User: What chemical problem does the ArnR1-like winged helix-turn-helix domain-containing protein, from Archaea, pose for this 68-residue minibinder?

Target: MQSLHNIEGKNIKEMDALEIALSLKRRPAYVQCYCILKCVSMNSNLKLYQLSRLLGLDYYQVMKRVSELSIKGFLHIKNGTISITDDGIKLKDALESLIMLLHAKDVDEEDVSKRLSLYEILA

Starting binder: MSKKLKKIIKAFSKIIKKIFGDKGSFVIDLITGRADDGSPMPEENRPPPSLKSDEEKLEYFLKKFLKQ

Reply: The site is mostly helical and mixes leucines and aromatic rings with lysines, arginines and acidic side chains. A binder has to cover the greasy surface while leaving nearby charges paired or in water. All structures and outcomes here are computed, so each verdict describes a predicted interface that no experiment has checked.

User: What does the swap D36Q do?

Reply: It is predicted to be neutral. Binder D36, in a loop, only grazes the target around R27 and R65, and glutamine finds no lasting partner, so there seems little to lose in this pose. The start remains the running best.

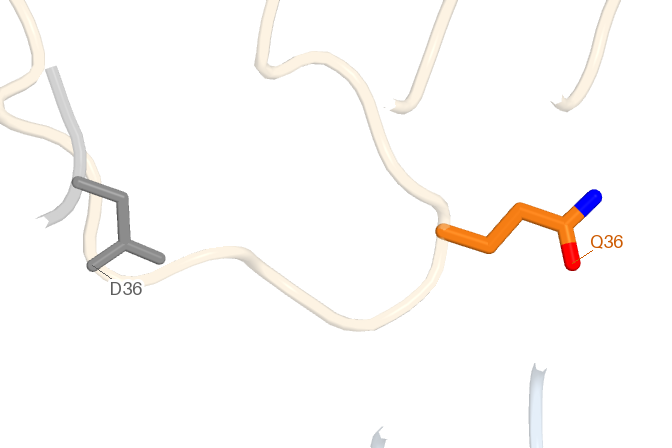
D36Q is shown with the old binder overlaid on the new pose, old side chain gray and new orange, with no target residue (otherwise blue) near enough to draw. In every panel, a dashed line is a polar contact in that particular model; the discussion ignores those that don't recur across predictions.

User: And S2K with F20W?

Reply: This mutant is predicted to be deleterious. In the binder's first helix, S2 only brushes target E109, while F20 nestles against target F74, K90, L91 and A94. Tryptophan may be too bulky there, but the mutant cannot be placed reliably, so the cause is uncertain.

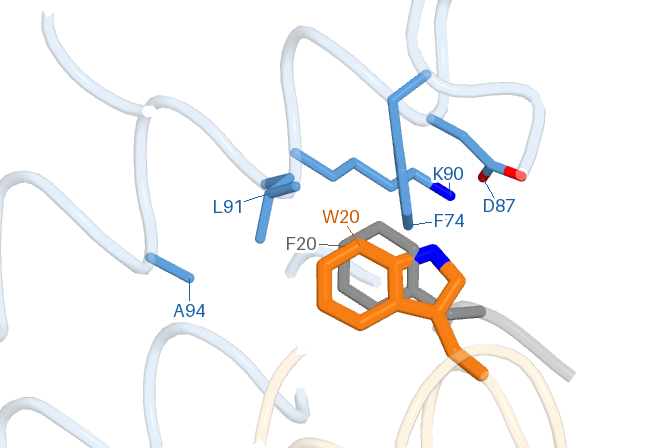
F20W is shown with target F74, D87, K90, L91 and A94.

User: What about L5R with G24S?

Reply: The pair is predicted to be strongly beneficial and becomes the running best. Binder L5 rests against target E109; arginine keeps that contact and adds a salt bridge, plausibly a better match for an acidic neighbor. Position 24, in the binder's second helix, has no stable contact either way. The salt bridge is the visible explanation, though neither swap is tested alone.

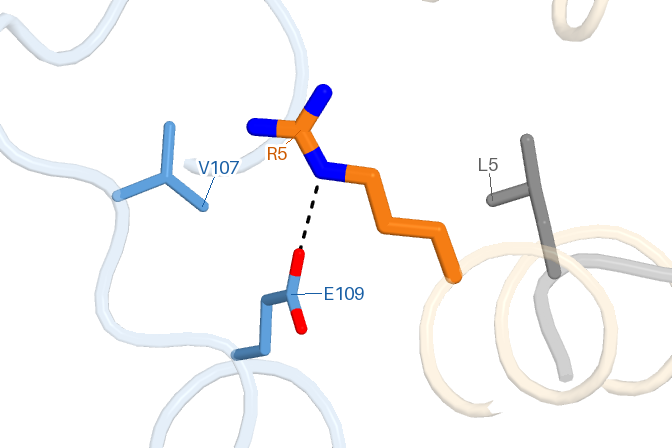
L5R is shown with target V107 and E109, the old binder overlaid on the new pose.

User: How does R34K fare?

Reply: It is predicted to be deleterious. Binder loop residue R34 touches target A29 and pairs with E68, despite the target's positive R65 nearby. Lysine holds neither contact and the pose shifts, suggesting that charge alone cannot replace arginine's reach and broad tip here.

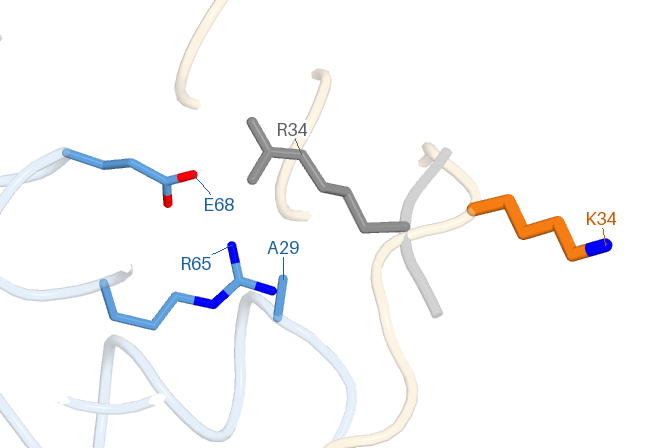
R34K is shown with target A29, R65 and E68.

User: K4L with I8L?

Reply: Together they are predicted to be deleterious. Binder position 4 touches target E109 either way. Leucine at binder position 8 trades target L101 for V112, S113 and L116, while binder R5 stops packing against E109. Different branching may seat the first helix less well, but the swaps are not separated.

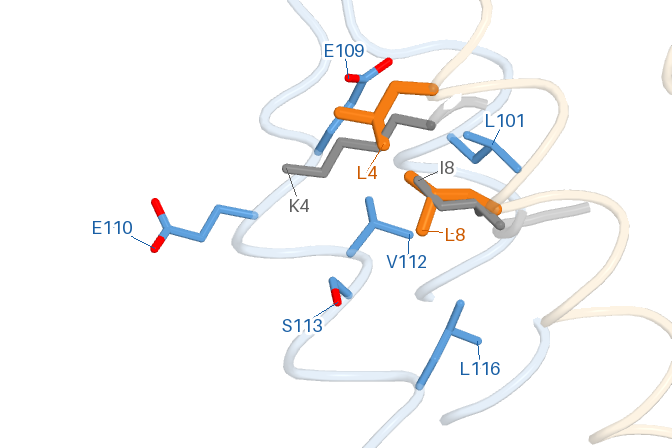
I8L and K4L are shown with target L101, E109, E110, V112, S113 and L116.

User: F20M with R34H?

Reply: This combination is predicted to be strongly deleterious. Methionine lacks the ring of binder F20 and loses target A94. Histidine keeps target A29 but forms no salt bridge with E68. Either loss could matter.

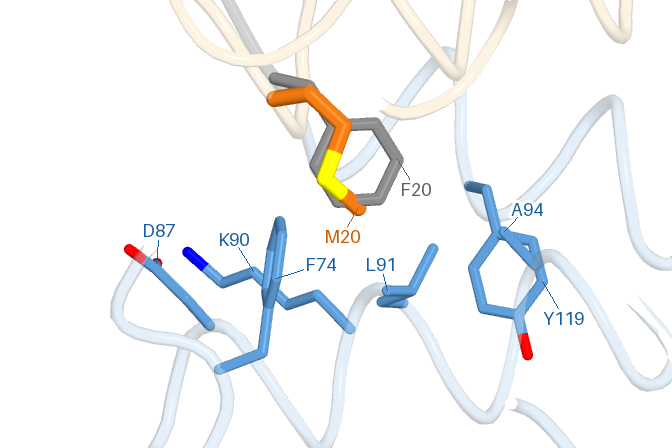
F20M is shown with target F74, D87, K90, L91, A94 and Y119.

User: What if K4L comes with F61V?

Reply: That mutant is predicted to be beneficial and takes over as the running best. In the binder's third helix, F61 only skims target Y30 and L102, whereas V61 meets target M63 in a shifted pose. Binder L4 still touches target E109, whose salt bridge passes from binder R5 to K7, and binder R5 and I8 now reach target L102. The smaller valine may permit this reseating, though the credit belongs to the pair.

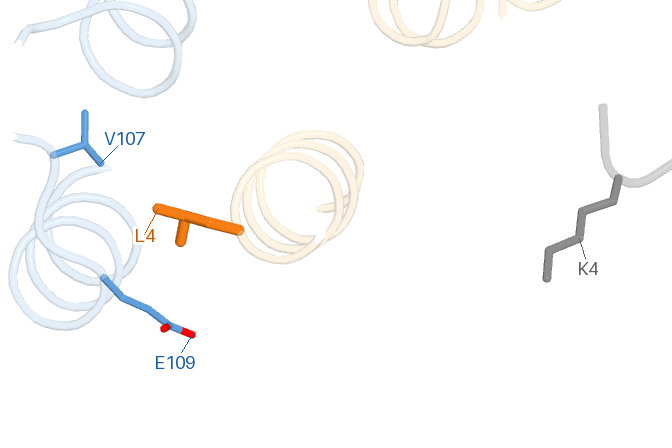
K4L is shown with target V107 and E109, the old binder overlaid on the new pose.

User: P40F with M41L?

Reply: These loop swaps are predicted to be strongly deleterious. Binder P40 lies against target D58, Y60 and Q61, and phenylalanine retains only Q61. Binder M41 both packs against target Y60 and shares a backbone hydrogen bond with it; leucine keeps only the contacts with target M63 and K64. Letting go of Y60 is a likely cost.

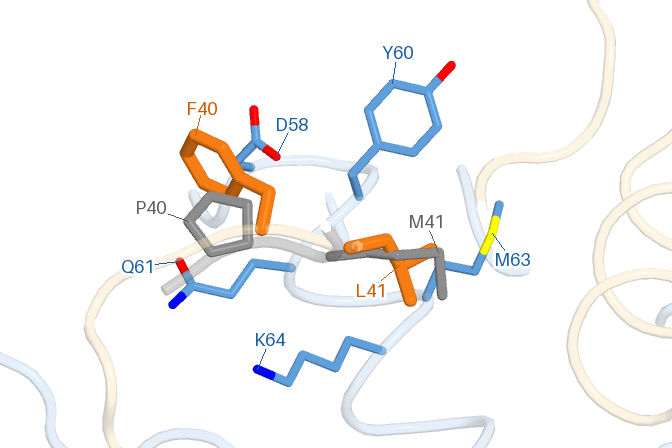
M41L and P40F are shown with target D58, Y60, Q61, M63 and K64.

User: What does L66K do?

Reply: It is predicted to be beneficial and joins the running best. Near the end of the binder's third helix, L66 has no persistent partner, and lysine merely grazes target I71. The contacts do not explain the gain, although lysine generally suits an exposed position.

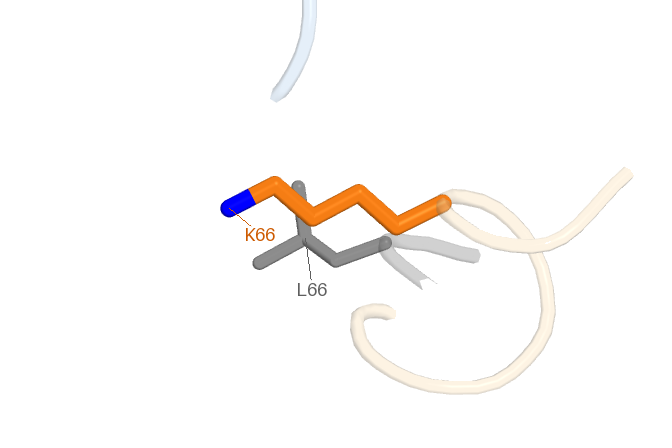
L66K is shown with no target residue close enough to draw.

User: And R34K on this background?

Reply: Now it is predicted to be neutral, and it is not carried forward. In this pose neither side chain holds on to the target, so the earlier penalty probably depended on contacts that arginine no longer makes.

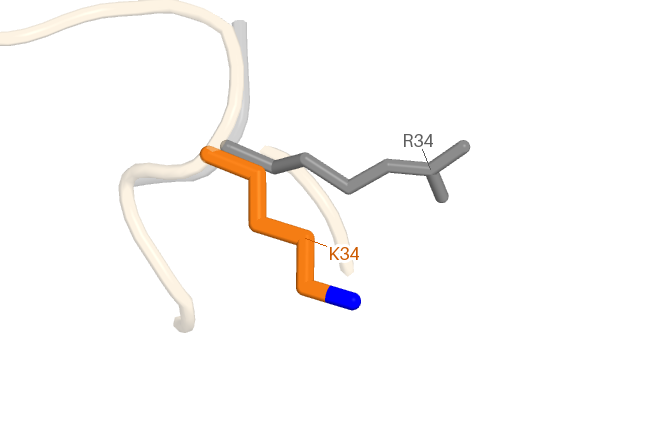
R34K is shown with no target residue in drawing range.

User: D37K with R46W?

Reply: The mutant is predicted to be deleterious. In the binder loop, K37 gives up a faint contact with target P28, while W46 lies against target Y60 as arginine does. Binder D36 loses its salt bridges to target K64 and R65, perhaps because reversing the adjacent charge disturbs the loop.

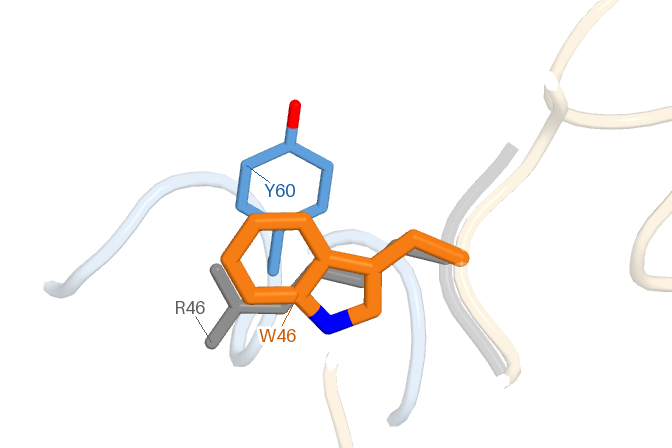
R46W is shown with target Y60.

User: K57R with L58F?

Reply: These third-helix swaps are predicted to be deleterious. Arginine exchanges packing against target Y59 and M63 for a hydrogen bond to Y59. Phenylalanine keeps target L48 and I77 and adds V66 and I82. However, binder D54 loses its hydrogen bonds to the target backbone at L48 and Y49, so the added bulk may displace a useful anchor.

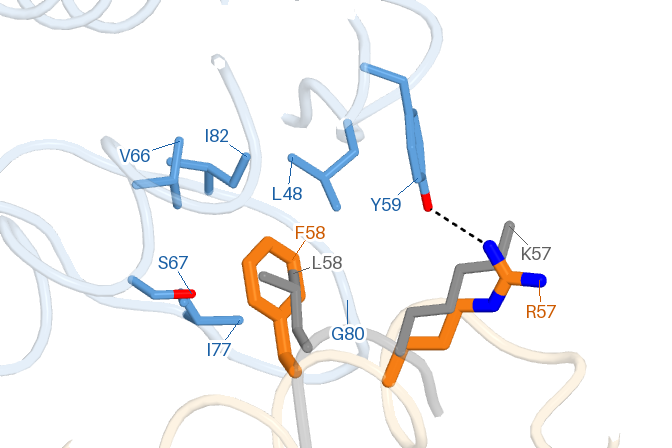
L58F and K57R are shown with target L48, Y59, V66, S67, I77, G80 and I82.

User: How about F20Y with K66M?

Reply: The effect is predicted to be strongly deleterious. Tyrosine hydrogen-bonds to the target backbone at K90 and L91 but loses F74 and A94, suggesting that its hydroxyl pulls the ring out of place. Methionine settles against target I71, yet removes the lysine favored earlier, so both swaps may contribute.

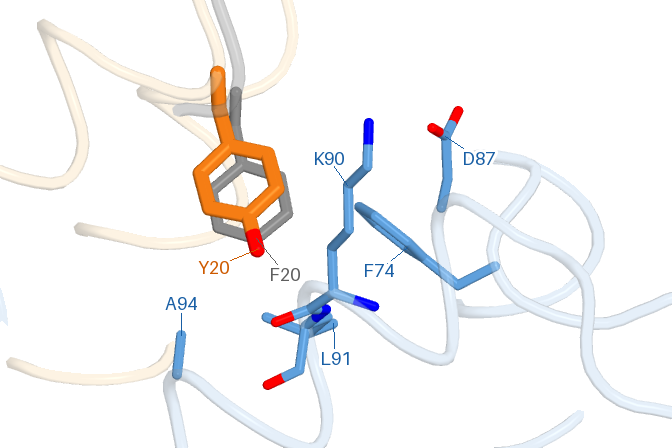
F20Y is shown with target F74, D87, K90, L91 and A94.

User: M41P alone?

Reply: It is predicted to be deleterious. Proline touches target Y60 and Q61 but loses M63, K64 and the backbone hydrogen bond with Y60. It has no amide hydrogen to donate and lacks methionine's reach, which probably accounts for those losses.

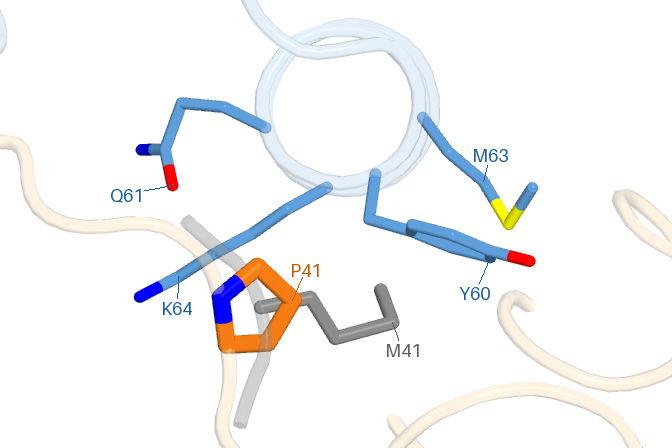
M41P is shown with target Y60, Q61, M63 and K64.

User: K23I with P47W?

Reply: This pairing is predicted to be strongly deleterious. K23, in the binder's second helix, forms a salt bridge with target D87, hydrogen-bonds to the backbone of target K72 and leans on F74. Isoleucine preserves only the F74 contact. In the binder loop, W47 touches target Y60 in place of M63. The lost polar bonds are a plausible cause, but are not isolated.

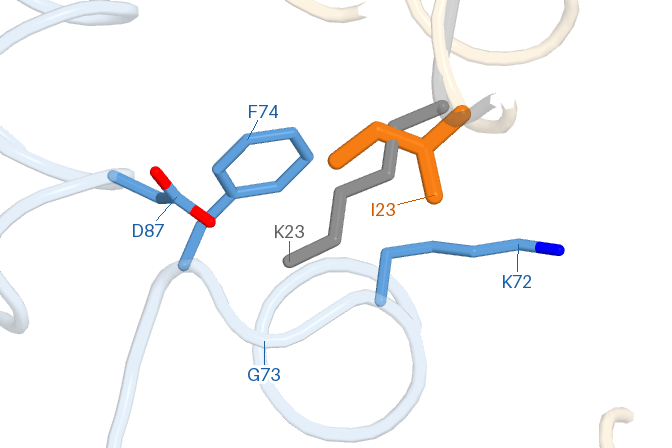
K23I is shown with target K72, G73, F74 and D87.

User: A11V with I19V?

Reply: These first-helix swaps are predicted to be neutral, leaving the running best unchanged. Binder V11 packs against target L116 and E120, where alanine only brushes L116. Binder V19 loses target A123 and just reaches K90. The gain and loss may cancel, or both may matter little.

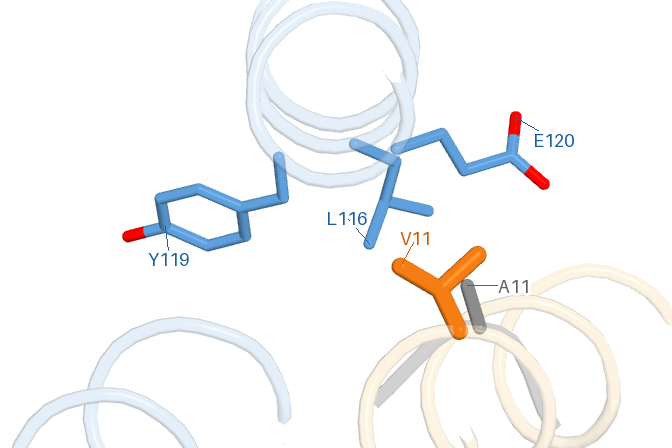
A11V is shown with target L116, Y119 and E120.

User: Which design ranks highest overall?

Reply: The one carrying K4L, L5R, G24S, F61V and L66K. Together these are predicted to be strongly beneficial relative to the start, and the interface is modelled with confidence.

Final binder: MSKLRKKIIKAFSKIIKKIFGDKSSFVIDLITGRADDGSPMPEENRPPPSLKSDEEKLEYVLKKFKKQ

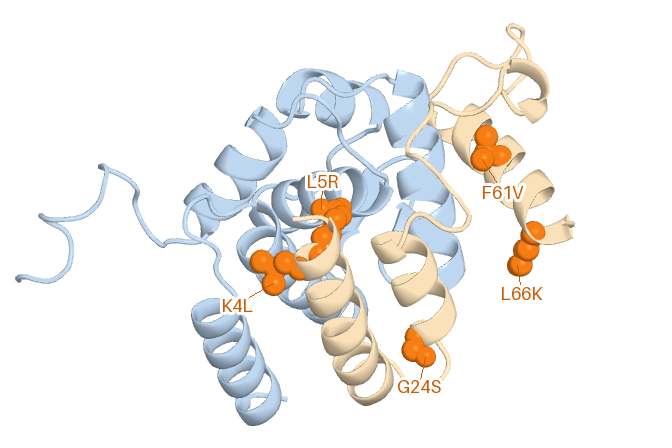
The whole final complex is shown with the target pale blue, the binder pale orange and side chains that differ from the start as orange spheres.

User: So what does this target want from a binder?

Reply: The predictions favor hydrophobic packing edged by well-placed polar groups. Binder F12, F20, V27 and I31 cover the target helix running through L91, A94 and L98. Phenylalanine appears best at binder position 20, although every replacement comes with another swap. Favored charges include a positive side chain near target E109, binder K23 beside target D87, and binder D36 by target K64 and R65 in the final pose.

In the loop, the predictions favor binder P40 and M41 against target Y60. In the third helix, they favor binder D54 bonding to the target backbone, modest aliphatic side chains at 58 and 61, and lysine at 66. They argue against proline at 41 and, less directly, against a hydroxyl at 20, a greasy residue at 23, or added bulk that gains contacts at the expense of existing hydrogen bonds.